The target was transaldolase from Microbacteriaceae.

Target sequence: MKLYADSARVEEVVPMLQDGLIAGVTSNPTILHRDGRTRAELPELYEAFAEAGAGEIFMQATGGDRAQLLADAERIAAFGELAVVKLPATPAGFRVAATLVRRDVRVLLTAVYSLAQTAYAGSLGVDYIAPYYGRIVDSGADGLATITRMERILAPTRTRTLVASVRSAEAAATLALNGATHLTAGVPVLEAMLVDPETEATASEFERIAR

Starting minibinder: SEEDLAFAFIALKNARRIDDPERRREFLRFALGRFDFTPEEVERLKASLREEFPGDPHLADIIAVLEEFV

All structures and binding outcomes were computed predictions, not measurements.

## Round 1: Arg17 to Tyr

With Arg17 changed to Tyr, the binder was predicted to fall far below the reference, meaning the best design so far, here the starting one. Arg17, in the binder's first helix, had rested against target Ala50. The variant could not be placed confidently; perhaps a rigid, neutral ring suited this acidic neighborhood less than a flexible, positive chain.

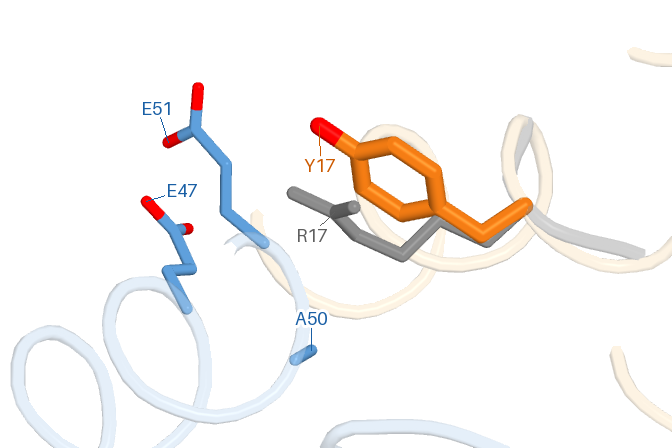
Arg17 (gray) to Tyr (orange), laid onto the earlier pose, with target Glu47, Ala50 and Glu51 in blue. These views use one predicted model apiece and draw its polar contacts as dashes; the discussion ignores those that don't recur across predictions.

## Round 2: Lys13 to Arg, Arg17 to Lys

By the model's reckoning, changing Lys13 to Arg and Arg17 to Lys made a far weaker binder. Binder Lys13 had formed a salt bridge with target Glu47, but the variant had no reliable pose. Both positive charges remained, suggesting that side-chain length or shape mattered at one or both positions.

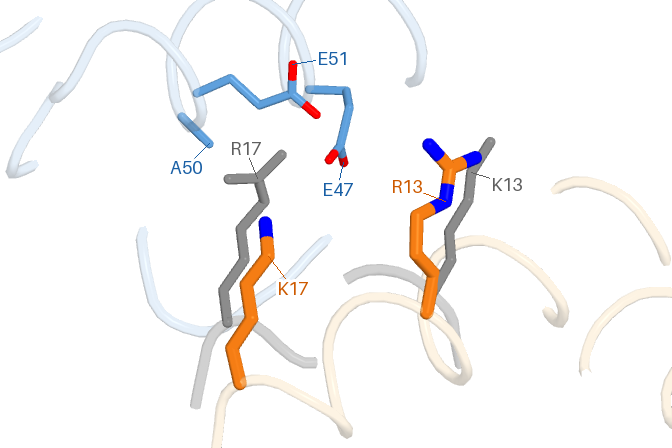
Lys13 to Arg and Arg17 to Lys, with target Glu47, Ala50 and Glu51.

## Round 3: Phe7 to Leu, Ala11 to Asn

Changing Phe7 to Leu and Ala11 to Asn sharply decreased predicted affinity. In the first helix, Phe7 had lain against target Arg75, Ala78 and Phe79, while Ala11 only grazed Ala78. Asparagine may have crowded that spot, but the new pose was uncertain and neither change was isolated.

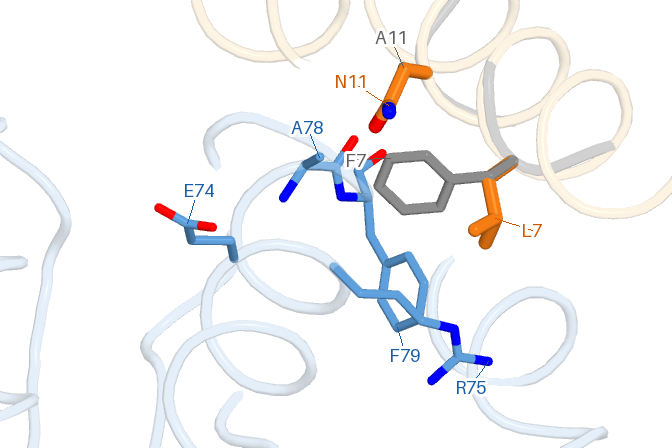
Phe7 to Leu and Ala11 to Asn on the earlier pose, with target Arg75, Ala78 and Phe79.

## Round 4: Asn14 to Leu

In this model, Asn14 to Leu appeared to leave the design far worse at binding. Binder Asn14 had touched target Tyr46 and hydrogen-bonded to the backbone of target Phe79. Leucine is similar in size but its side chain cannot form that bond, which may explain why no convincing complex emerged.

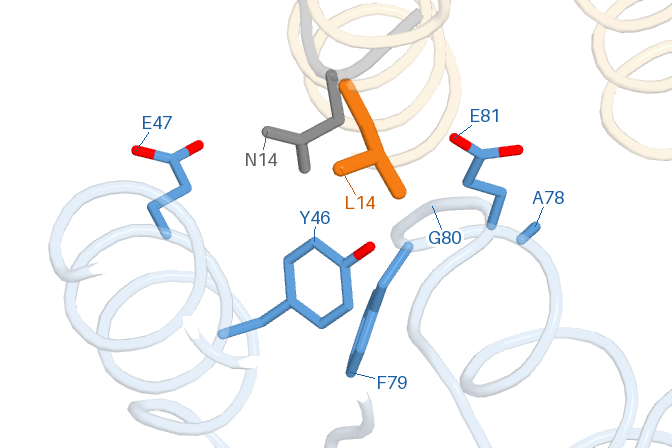
Asn14 to Leu on the earlier pose, with target residues including Tyr46 and Phe79.

## Round 5: Phe7 to His, Arg17 to Lys

Under Phe7 to His and Arg17 to Lys, the interface was expected to become weaker. Histidine offered a smaller, more polar ring to target Arg75, Ala78 and Phe79, and lysine a shorter reach near target Ala50. Without a dependable pose, the cost could not be assigned to either.

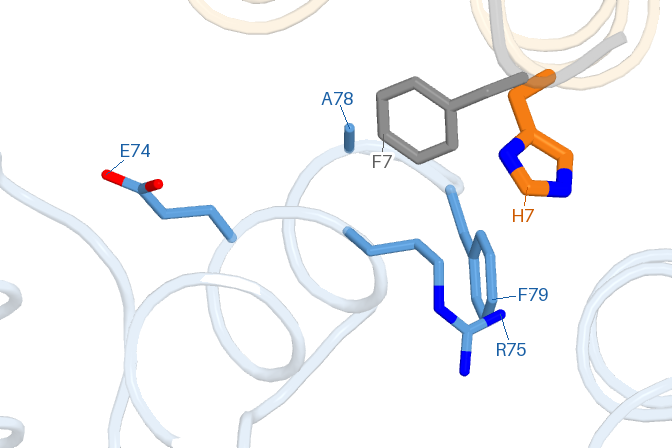
Phe7 to His, with target Glu74, Arg75, Ala78 and Phe79.

## Round 6: Phe35 to Tyr

The Phe35 to Tyr change boosted predicted affinity, and this variant replaced the starting design as the reference. Neither residue at this binder loop position held a lasting contact with the target, and binder Phe7 lost its packing against target Ala78. The contacts did not explain the gain.

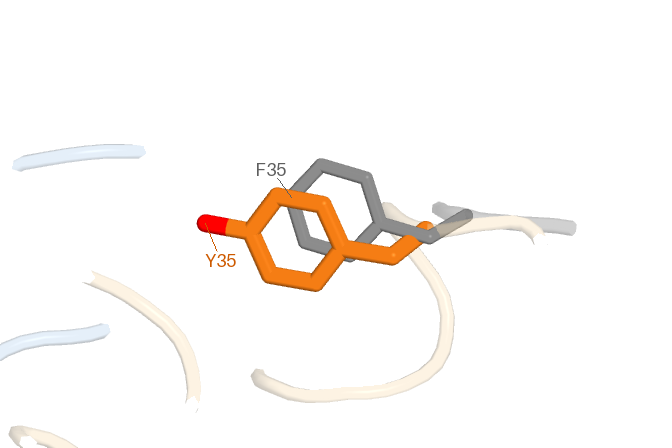
Phe35 to Tyr, with no target residue near enough to draw.

## Round 7: Ile10 to Phe

With Ile10 changed to Phe, the binder was predicted to underperform the reference by a wide margin. Ile10, in the first helix, had sat against target Pro43. The variant's placement was unresolved; the larger ring may have been hard to accommodate among the binder side chains then surrounding it.

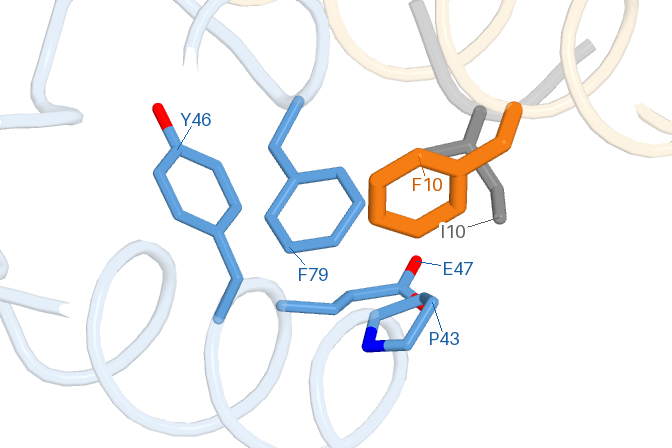
Ile10 to Phe, with target Pro43, Tyr46, Glu47 and Phe79.

## Round 8: Lys13 to Asn

The model rated the Lys13 to Asn variant a much weaker binder. Lys13 had both packed against target Glu47 and paired with its charge. Short, neutral asparagine cannot make a salt bridge, a plausible reason for the decline, though no trustworthy pose was available to confirm it.

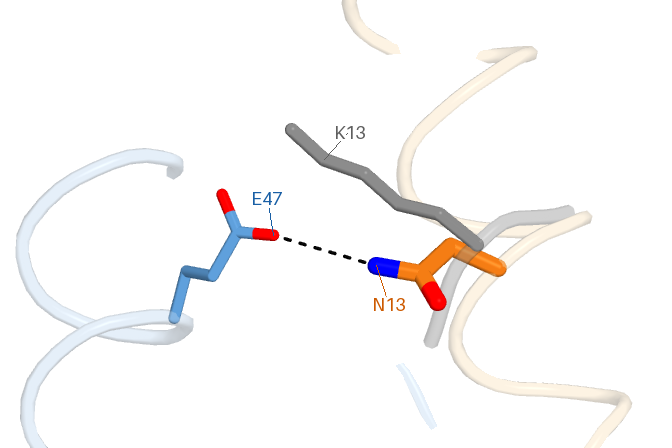
Lys13 to Asn, with target Glu47.

## Round 9: Arg17 to Trp

Changing Arg17 to Trp greatly lowered computed affinity. In the current reference, binder Arg17 lay against target Ala50 and Glu51 and formed a salt bridge with the latter. Like tyrosine, tryptophan left the pose uncertain, suggesting that aromatic bulk could not replace arginine's charge and reach.

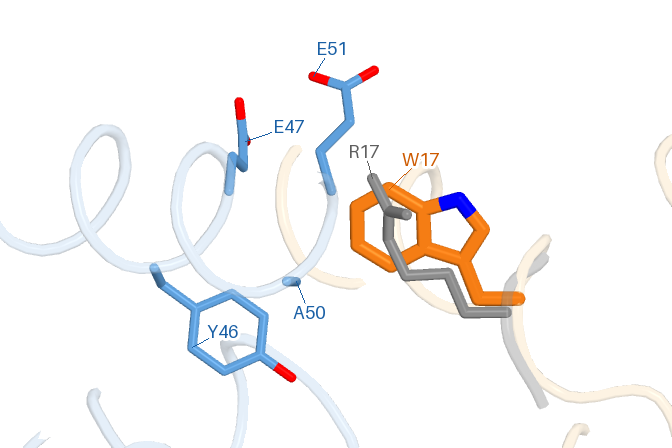
Arg17 to Trp, with target Tyr46, Glu47, Ala50 and Glu51.

## Round 10: Phe7 to Ala, Phe27 to Leu

Phe7 to Ala with Phe27 to Leu appeared, in the model, to make binding much worse. Binder Phe7 had touched target Arg75, while Phe27, in the second helix, covered target Ala78 and Gly80. Such small residues can leave room for a flat ring, but either trimming could have caused the decline, and the new pose was unreliable.

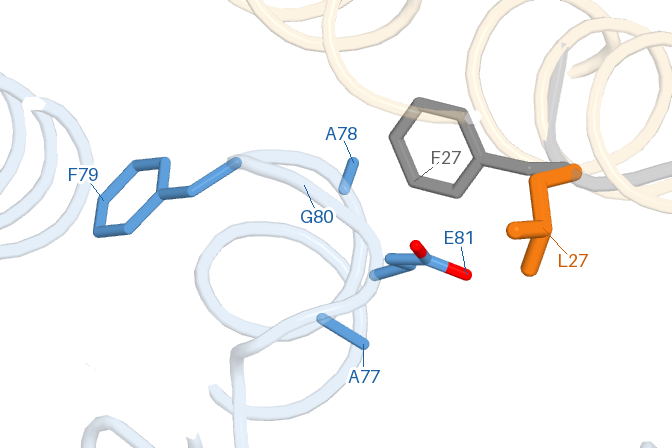
Phe27 to Leu on the earlier pose, with target Ala77 through Glu81.

## Round 11: Arg17 to Tyr, Phe27 to Leu

Under Arg17 to Tyr and Phe27 to Leu, the predicted interface became far weaker. The binder gave up the charge facing target Glu51 and the ring over target Ala78 and Gly80, and could not be confidently positioned. Since Tyr17 had already fared badly alone, this said little about Leu27.

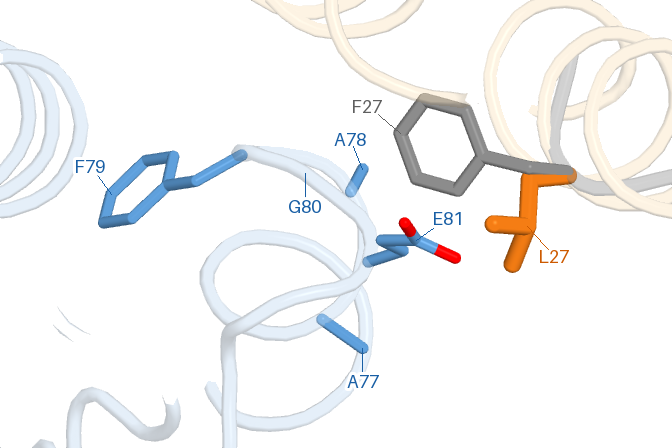
Phe27 to Leu on the earlier pose, with target residues including Ala78 and Gly80.

## Round 12: Arg23 to Gly

The Arg23 to Gly change compromised modelled affinity. Arg23, in the second helix, had formed a salt bridge with target Glu81, whereas glycine kept no stable contact. The bridge from binder Arg17 to target Glu51 also disappeared, so the cost may have extended beyond the changed position.

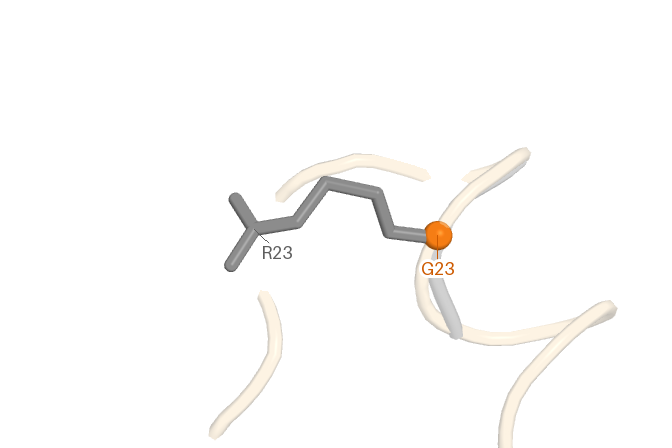
Arg23 to Gly, with the old binder laid onto the new pose and no target residue near enough to draw.

## Round 13: Ala11 to Ser, Glu26 to Arg

With Ala11 changed to Ser and Glu26 to Arg, the binder was predicted to outperform the reference, and both changes were kept. Ala11 had only brushed target Ala78 and Phe79; serine's small hydroxyl-bearing side chain hydrogen-bonded to the Ala78 backbone.

In the second helix, Glu26 had lacked a steady contact, while Arg26 just reached target Asp104. Binder Phe30 also gained packing against target Glu74. The hydrogen bond, the charge reversal near an acidic residue, or both may have helped.

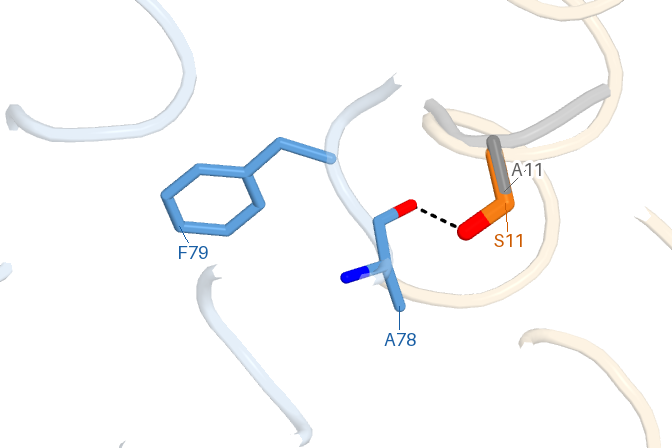
Ala11 to Ser, with target Ala78 and Phe79.

## Round 14: Arg17 to Gly, Phe27 to Tyr

By the model's estimate, Arg17 to Gly with Phe27 to Tyr gave a far weaker binder. Glycine lost the contacts with target Ala50 and Glu51, while Tyr27 hydrogen-bonded to the target Ala78 backbone in place of the earlier ring packing.

The binder shifted, bringing its Glu3 against target Arg39 and Ala40, with a salt bridge to the former. Meanwhile its Ser11 lost the bond to target Ala78, Asn14 its packing on Tyr46, and Ile18 its packing on Glu81. The new contacts apparently did not repay those losses.

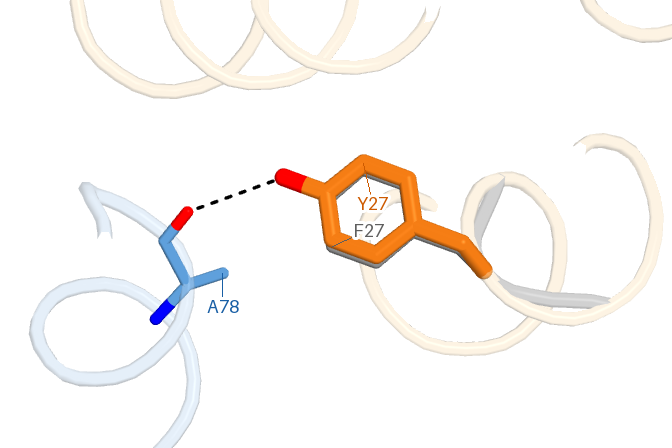
Phe27 to Tyr beside target Ala78, with the old binder laid onto the new pose.

## Round 15: Ala31 to Tyr, Arg34 to Lys

Changing Ala31 to Tyr and Arg34 to Lys steeply reduced predicted affinity. In the second helix, Ala31 had nestled against target Ala78, and Arg34 against target Glu74 and Arg75. Tyrosine was probably too large for a space where two alanines met, although the pose was uncertain and lysine may have contributed.

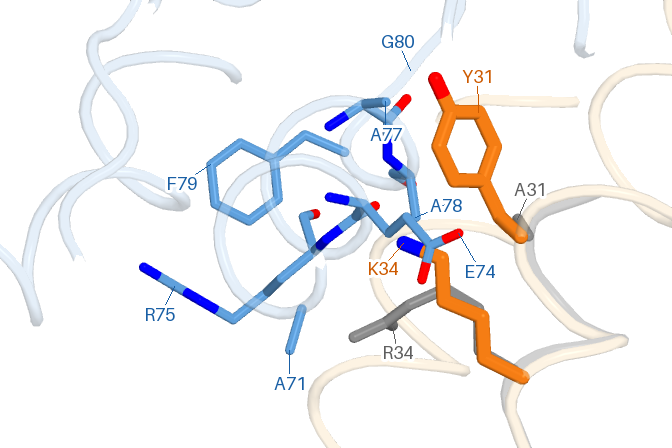
Ala31 to Tyr and Arg34 to Lys on the earlier pose, with target Glu74, Arg75 and Ala78.

## Round 16: Phe7 to Leu, Ile10 to Phe

In this model, Phe7 to Leu with Ile10 to Phe left the design better at binding, and it became the reference. Binder Phe7 had by now only skimmed target Pro43 and Arg75, whereas Leu7 packed against Arg75. Phe10 kept isoleucine's contact with target Pro43 and added Tyr46, Glu47 and Phe79, though binder Asn14 lost its packing on Tyr46.

Phe10 had fared badly in round 7, so shrinking residue 7, a helical turn away, may have made room for it. However, Ser11 and Arg26 had also arrived since then.

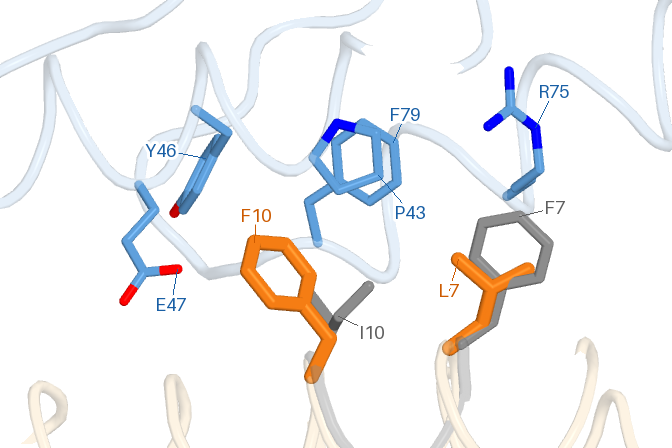
Phe7 to Leu and Ile10 to Phe, with target Pro43, Tyr46, Glu47, Arg75 and Phe79.

## Round 17: Pro39 to Ala

Under Pro39 to Ala, the interface was expected to stay about as strong, and the change was not kept. Neither residue at this position in the binder's third helix steadily touched the target, consistent with the lack of effect.

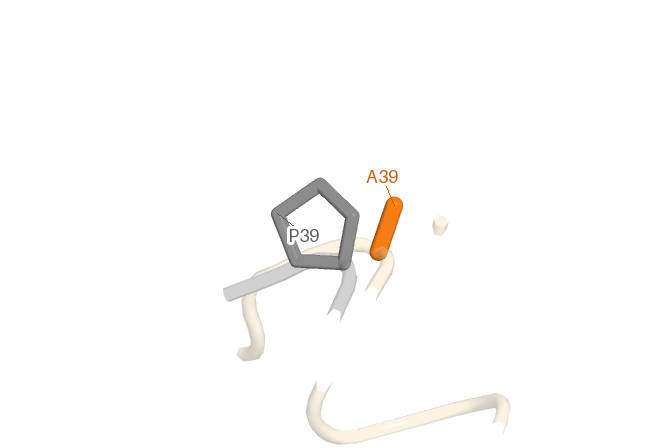
Pro39 to Ala, with no target residue near enough to draw.

## What the predictions favored

The best design came from round 16 and carried Phe7 to Leu, Ile10 to Phe, Ala11 to Ser, Glu26 to Arg and Phe35 to Tyr. Its interface was confidently modelled, and it was predicted to bind far better than the start.

Final sequence: SEEDLALAFFSLKNARRIDDPERRRRFLRFALGRYDFTPEEVERLKASLREEFPGDPHLADIIAVLEEFV

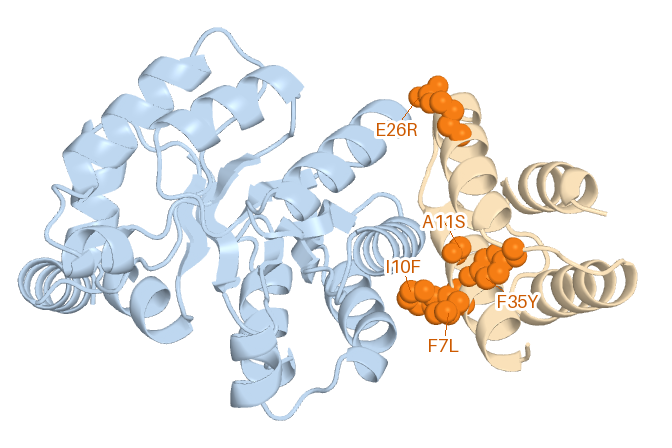
The final complex, with the target pale blue, the binder pale orange and the changed side chains as orange spheres.

The predictions favored two binder helices gathered around target Ala78 and Phe79. On the first, that meant aromatic Phe10 accompanied by the smaller Leu7, with compact, polar Ser11 and Asn14 bonding to the target backbone. On the second, the rings of Phe27 and Phe30 and the small Ala31 covered target Ala78, while Arg34 lay against target Glu74 and Arg75. Binder Tyr35 helped for reasons the contacts did not reveal.

Around this center, the predictions favored positive side chains: binder Lys13, Arg17 and Arg23 paired with target Glu47, Glu51 and Glu81, respectively. They disfavored removing those charges, swapping Lys13 and Arg17, or making position 14 hydrophobic. Bulk at position 31 and replacements for Phe27 also looked best avoided, though these were tested only alongside other changes.